Sequence variants of a minibinder against RecR

The starting design was a 78-residue minibinder that laid two helices against recombination protein RecR from Clostridium botulinum. All structures and binding effects described here were predicted by computation, and none was measured in a laboratory.

Target sequence: MDFYPIAIEKLIEEFAKLPGIGYKTAQRLTLYVLNLPKEEVKEFSEALVKARGTIKYCSVCGNFTDKDPCAICSNPNRNKSIICVIEQPKDIMSMEKIREYNGVYHVLHGNISPMAGRGPEDIKLKELIRRIDGSVNEVIVATNPNVEGEATAMYISKILKPLGVKVTRIAHGVPVGGDLEYADEVTLAKALEGRIEL

Starting binder sequence: SELERRMGAAVIRLADRFGLSFDDLEGLSASMFRAFQGADPGMPYEDLVEEVVEALVRSRGLTPEQAEFFREELLAAR

Predicted complex (target, then binder):
């Protein structure tokens, strides 16, 4: 079936490969792009190719970077004795925005998920362990507050605590401005556990 | 303690050098610190290292090569 010219159908196909993008959404994106000025399409295409061709993972922490080691790992003002463990490079940005953290990061590029058949060997855990060279005082586990993130945190704690390293879990709370009624059960349970005396 | 962190790094280097699994690393770490904590507190460090290595050979089945490497790494951790 070829209701569209081959070039249009191919572009729809390519957009439809993206996670969360179905055929109808891919069609809308394709038609939107085809109505842009050719110069804007060229800029989009060049940005896509350049990012994929130049961005790599930092050999130390796994962050997205164009230089290896990345700007954080190569910064002499960072406290390299504290490592904040995260699931994905995008989480680094969230931590950096609060401007309260001066340590370094480690990106696992995933989580442990028995349901998905993903074990410790399927994430960058070995690389984290290799960084524990006697100079690291604390590992903060900042994986997401869900079943997989907690399983990952528990496993990391199990491996690292016997090695004489302080392992901490980032605290979970009810979001500021949110209603208690809408907090999910894991979040609420962890928030209650973390209650403090006034 | 700082010594415990250096001992932890030594067992990581053992596991990395010999391609040991995460389960092996966990077991080796637990056995090492159990032997360390159970030792006579007045014991010279060199004797402590020997007791730890012997305990791991017995409990975890370290090969002679693995035991020698680990001994050297633990002695360096002092």
């Amino acid at each position: 079936m070829d209701f569209y010219p081959i070039a249009i159908e191919k572009l729809i196909e390519e957009f439809a490969k993206l996670p969360g993008i179905g055929y109808k959404t891919a069609q809308r994106l394709t038609l939107y792009v085809l109505n842009l000025p050719k110069e804007e399409v060229k800029e989009f295409s060049e940005a896509l190719v350049k990012a994929r061709g130049t961005i790599k993972y930092c050999s130390v922490c796994g962050n997205f970077t164009d230089k290896d080691p990345c700007a954080i790992c190569s910064n002499p003002n960072r406290n390299k004795s504290i490592i904040c463990v995260i699931e994905q490079p995008k989480d680094i940005m969230s931590m950096e925005k609060i401007r309260e953290y001066n340590g370094v990061y480690h990106v696992l590029h995933g989580n442990i998920s028995p349901m998905a058949g993903r074990g410790p060997e399927d994430i960058k855990l070995k690389e984290l362990i290799r960084r524990i060279d006697g100079s690291v005082n604390e590992v903060i586990v900042a994986t997401n507050p869900n079943v997989e993130g907690e399983a990952t945190a528990m496993y990391i704690s199990k491996i690292l605590k016997p090695l004489g390293v302080k392992v901490t879990r980032i605290a979970h709370g009810v979001p500021v401005g949110g209603d208690l009624e809408y907090a999910d059960e894991v979040t609420l349970a962890k928030a209650l556990e973390g209650r403090i005396e006034l | 303690s700082e010594l415990e962190r250096r001992m932890g790094a030594a067992v990581i280097r053992l596991a990395d050098r010999f391609g040991l699994s995460f389960d092996d690393l966990e077991g080796l770490s637990a056995s090492m610190f159990r032997a360390f904590q159970g030792a006579d507190p007045g014991m010279p460090y060199e004797d402590l290292v020997e007791e730890v290595v012997e305990a791991l050979v017995r409990s975890r089945g370290l090969t002679p090569e693995q035991a020698e490497f680990f001994r050297e790494e633990l002695l360096a951790a002092r």

On binder helix 1, R5 hydrogen-bonded to target N137, A9 rested on target D133, I12 met target I129, I132 and L163, and D16 formed a salt bridge with target R130. On binder helix 2, F22 and L25 lay against target I129, E26 paired with target K158, and S29 and F33 covered target P162 and L163. This design was the first parent sequence, and a variant replaced its parent only if it was predicted to bind better.

For F22L, predicted binding to the target was lower. Binder F22 had nestled among target P120, E121, L125, K126, I129 and Y155. The variant could not be placed reliably, but leucine probably filled this broad pocket less well than an aromatic ring.

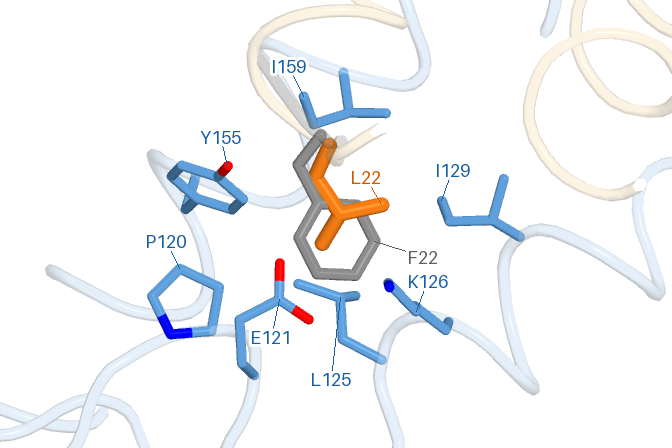
F22L near target I129 and Y155, with the old side chain gray, the new one orange and target residues blue. Throughout, dashed lines are the polar contacts of just the one model drawn; a bond that most other predictions lack is treated as absent in the text.

Against the parent sequence, A9T was predicted to make a far poorer binder. The alanine methyl had rested on target loop residue D133, and threonine gave no dependable pose. Its branched side chain may have crowded the loop, and it also favors helices less than alanine does.

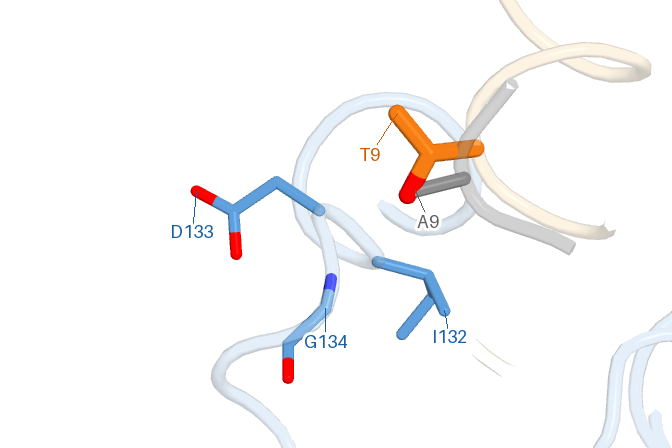
A9T beside target I132, D133 and G134.

Per the model, R5A with L25F probably impaired recognition severely. The first edit removed the group that bonded to target N137, while the second enlarged a side chain already touching target I129. With two edits and an uncertain structure, the damage could not be apportioned.

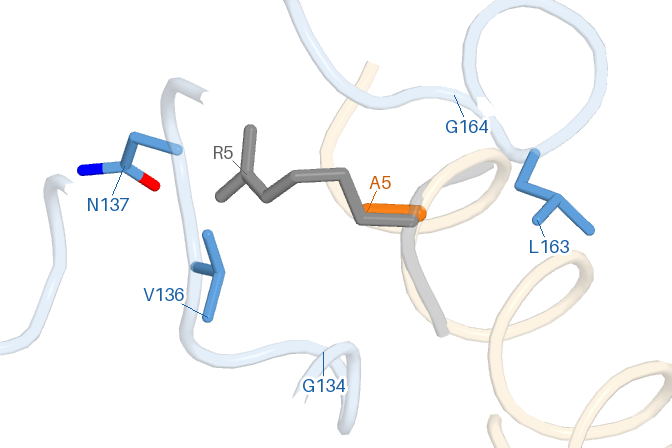
R5A near target N137 and G164, with the variant overlaid on the parent's pose.

For E4Q, computed binding was much higher, and this variant became the parent sequence. Binder E4 had only grazed target L163 and G164, whereas Q4 settled against both and hydrogen-bonded to the backbone of target P162. An amide can donate a hydrogen bond to a backbone carbonyl, which a charged carboxylate cannot, and this plausibly explained the gain. Elsewhere, binder R5, V11 and L25 picked up target G164, L163 and I159, respectively, while binder F33 lost target L163.

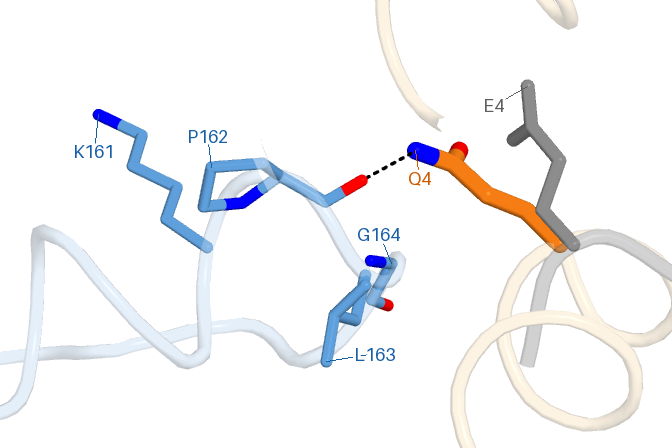
E4Q beside target P162, L163 and G164.

Relative to this new parent, Q4E with S29V was predicted to bind far more weakly, and no trustworthy pose emerged. Binder Q4 and S29 had bonded to the target backbone at P162 and I159, respectively, and both side-chain donors were now gone. Reversing E4Q could have accounted for the loss alone, leaving the effect of valine unresolved.

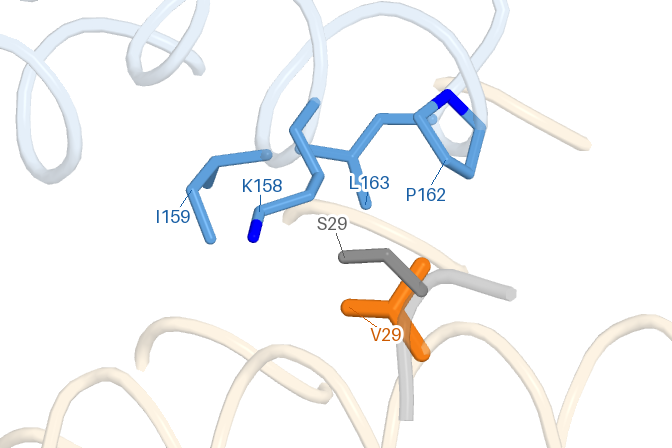
S29V near target I159, P162 and L163.

The model suggested that Q4T sharply impaired recognition. Its placement was unclear, but threonine, although able to donate a hydrogen bond, was probably too short to reach the backbone of target P162 as glutamine had.

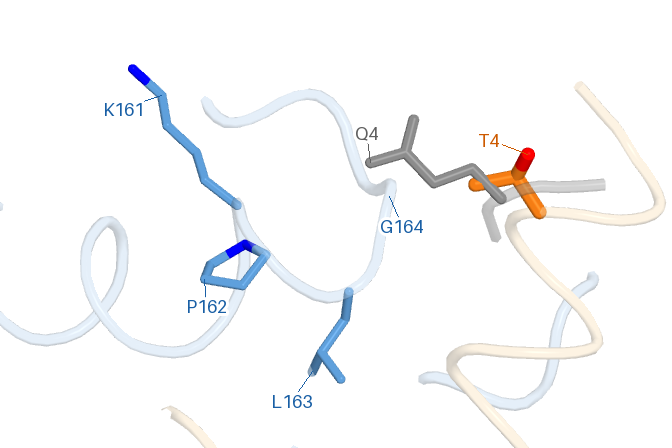
Q4T beside target P162, L163 and G164.

For R5S with R6S, expected binding was much lower. Binder R5 had bonded to target N137 and lain along target G164 and V165, whereas S5 merely brushed target G134, L163 and G164. Binder R6 had hardly reached target G134, and S6 made no lasting contact. The contacts pointed toward position 5, though neither edit was tested alone.

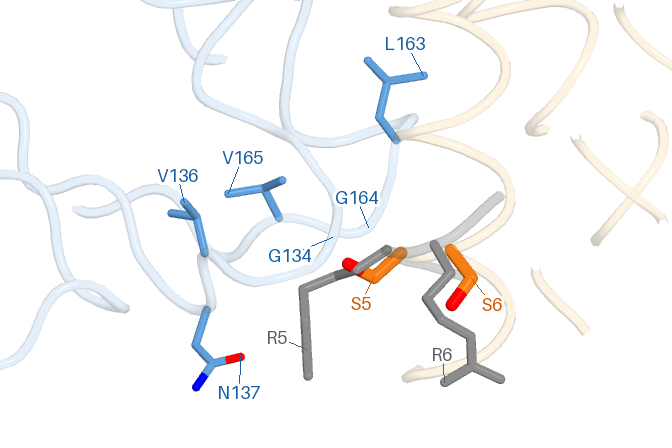
R5S and R6S near target G134, N137, G164 and V165.

Compared with the parent sequence, E26Q with S29Y was predicted to give a much weaker binder. The edits removed the charge that paired with target K158 and put a large ring where serine had fitted against target I159, P162 and L163. The complex was too uncertain to separate these effects.

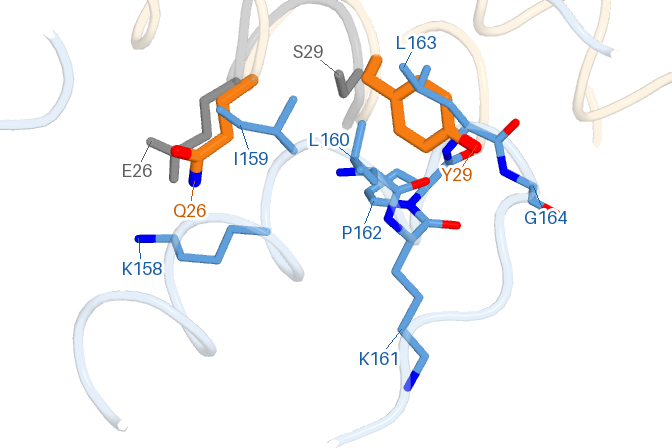
E26Q and S29Y near target K158, I159 and P162, with the variant overlaid on the parent's pose.

Per the model, F33A probably enhanced recognition, and it was carried forward. Binder A33 touched target P162 just as F33 had, so the ring appeared dispensable. The contacts did not explain why alanine did better.

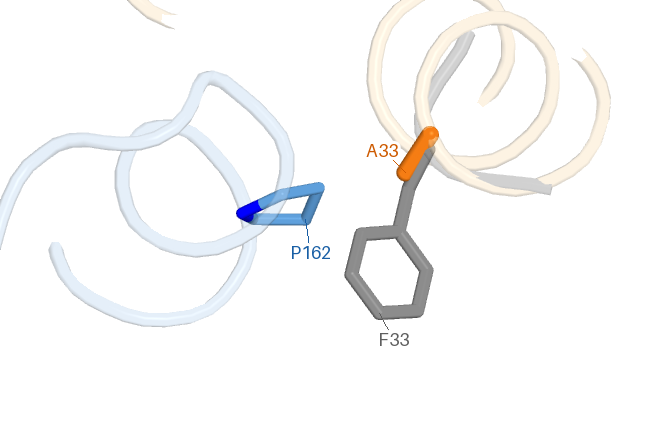
F33A beside target P162.

For E26Y, modelled binding was far lower. Tyrosine still lay against target K158, and binder R5 gained target G134, but binder V11 lost target L163 and binder S29 lost its bond to the backbone of target I159. The bulky ring may have shifted how both helices sat.

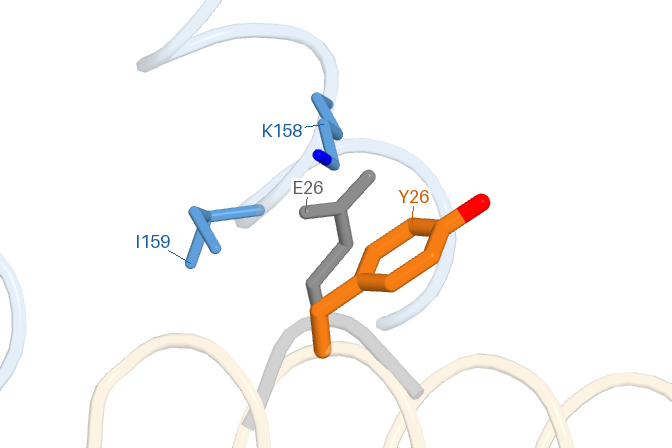
E26Y beside target K158 and I159.

Against the parent sequence, S29Y alone was predicted to leave a far poorer binder, with no reliable pose. Serine had bonded to the backbone of target I159 while tucked against target P162 and L163. Tyrosine also carries a hydroxyl, but at the end of a ring that probably could not fit there.

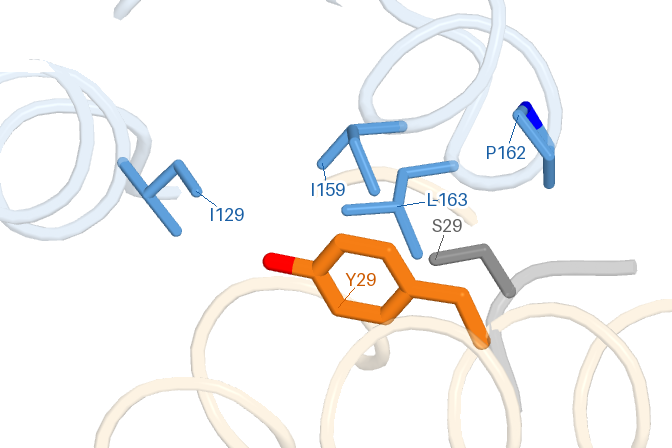
S29Y among target I129, I159, P162 and L163.

According to the model, R5M with A33W probably weakened recognition greatly. Methionine could not reproduce arginine's bond to target N137, and tryptophan put bulk back beside target P162. Either might have hurt, and the variant could not be positioned well enough to tell.

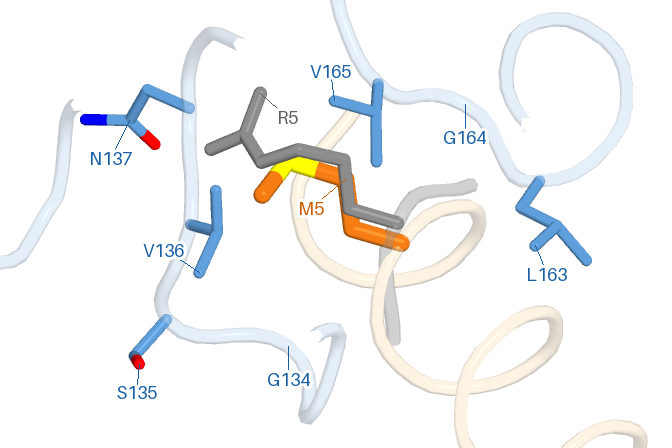
R5M near target N137, G164 and V165.

For Q4M, predicted binding was lower. Methionine kept contact with target G164 but lost target L163 and the bond to target P162, and binder S29 also lost its backbone bond. Since methionine is about as long as glutamine, reach without the amide appeared insufficient.

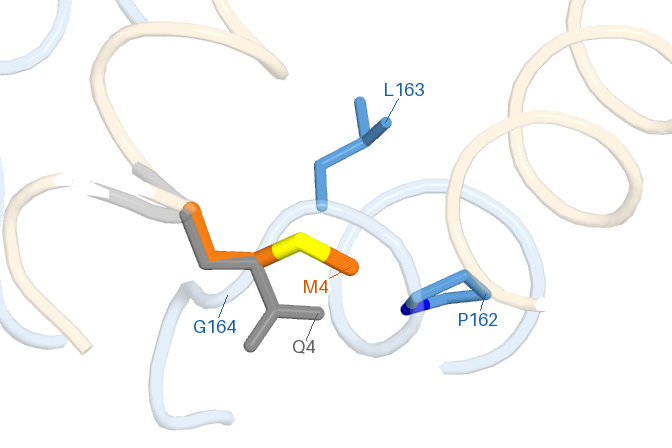
Q4M beside target P162, L163 and G164.

Set against the parent sequence, R5Y was expected to bind far less well. Arginine had stretched along target G164 and V165 and bonded to target N137, while tyrosine yielded no convincing arrangement. A rigid ring probably could not follow these loops as a long, flexible side chain did.

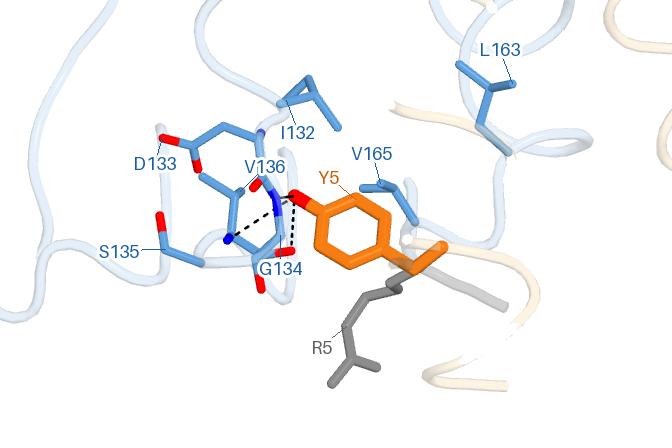
R5Y near target G134, V136 and V165.

Per the model, D16E with M32F probably improved recognition, and both edits entered the parent sequence. Binder E16 kept the salt bridge to target R130, and binder F32 kept methionine's contact with target L163. A longer acid may have reached more comfortably, or the ring may have covered the leucine better, but neither edit could be credited separately.

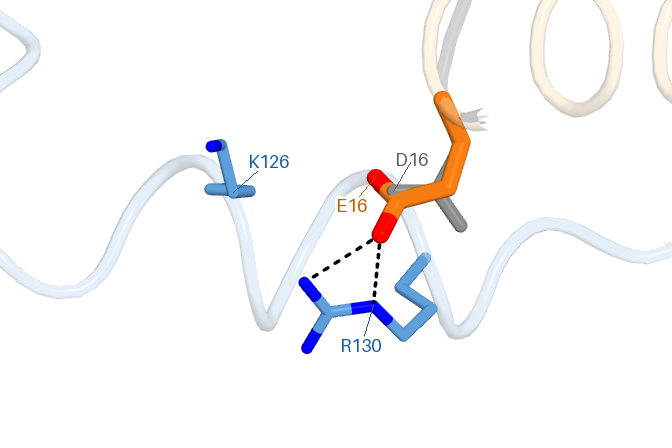
D16E near target K126 and R130.

For G8F, computed binding was much lower. Binder G8 had just skimmed target L163, and the variant had no dependable placement. That faint contact probably marked a close approach of the binder helix, with too little room for a ring.

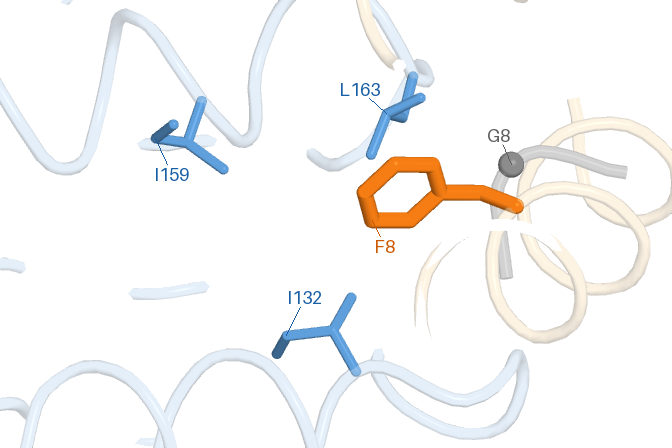
G8F among target I132, I159 and L163.

Against the parent sequence, E26Q was predicted to leave binding about unchanged, and it was not kept. Glutamine lay against target K158 as glutamate had, so the charge seemed unnecessary. This also suggested that S29Y had caused the loss when the two were combined.

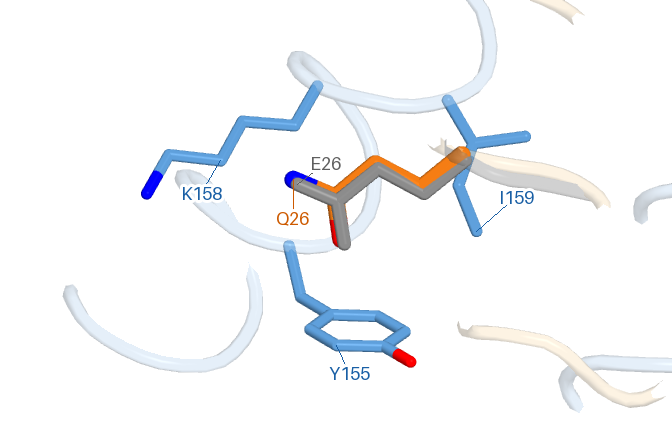
E26Q near target Y155, K158 and I159.

In the model, F32Y with A33G probably left recognition intact, and the parent sequence was retained. Binder Y32 touched target P162 as well as L163, binder G33 nearly lost target P162, and binder S29 gained packing against target I159. These small changes may have offset one another.

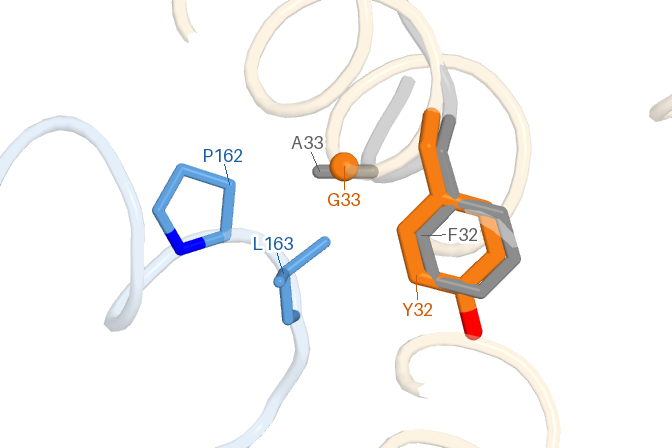
F32Y and A33G beside target P162 and L163.

The best design overall carried E4Q, D16E, M32F and F33A. It had a confidently modelled interface and was predicted to bind far better than the start.

Final binder sequence: SELQRRMGAAVIRLAERFGLSFDDLEGLSASFARAFQGADPGMPYEDLVEEVVEALVRSRGLTPEQAEFFREELLAAR

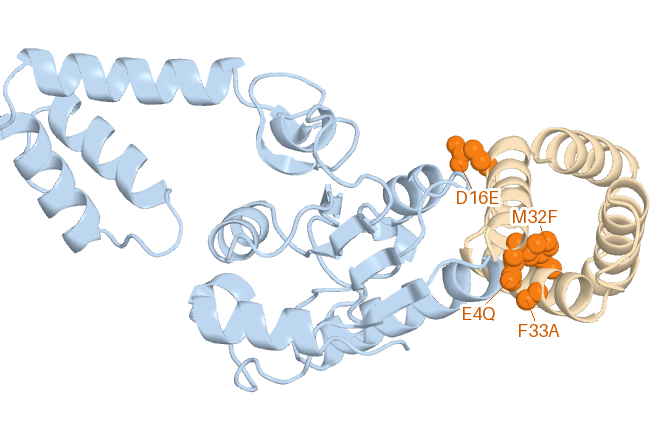
The final complex, with the target pale blue, the binder pale orange and side chains that differ from the start as orange spheres.

The predictions favored a binder that covered the hydrophobic surface around target I129, I159 and L163, using an aromatic F22 alongside V11, I12, L25 and either F32 or perhaps Y32. Around that core they favored well-placed polar groups: a glutamine at binder position 4 and a serine at 29 for the target backbone, an arginine at 5 for target N137, and an acid at 16 for target R130.

Binder position 26 accepted glutamate or glutamine, while positions 8, 9 and 33 fared best with small residues. The changes to avoid were rings at binder positions 5, 8, 26 and 29, threonine at 9, leucine at 22, and loss of the amide at 4.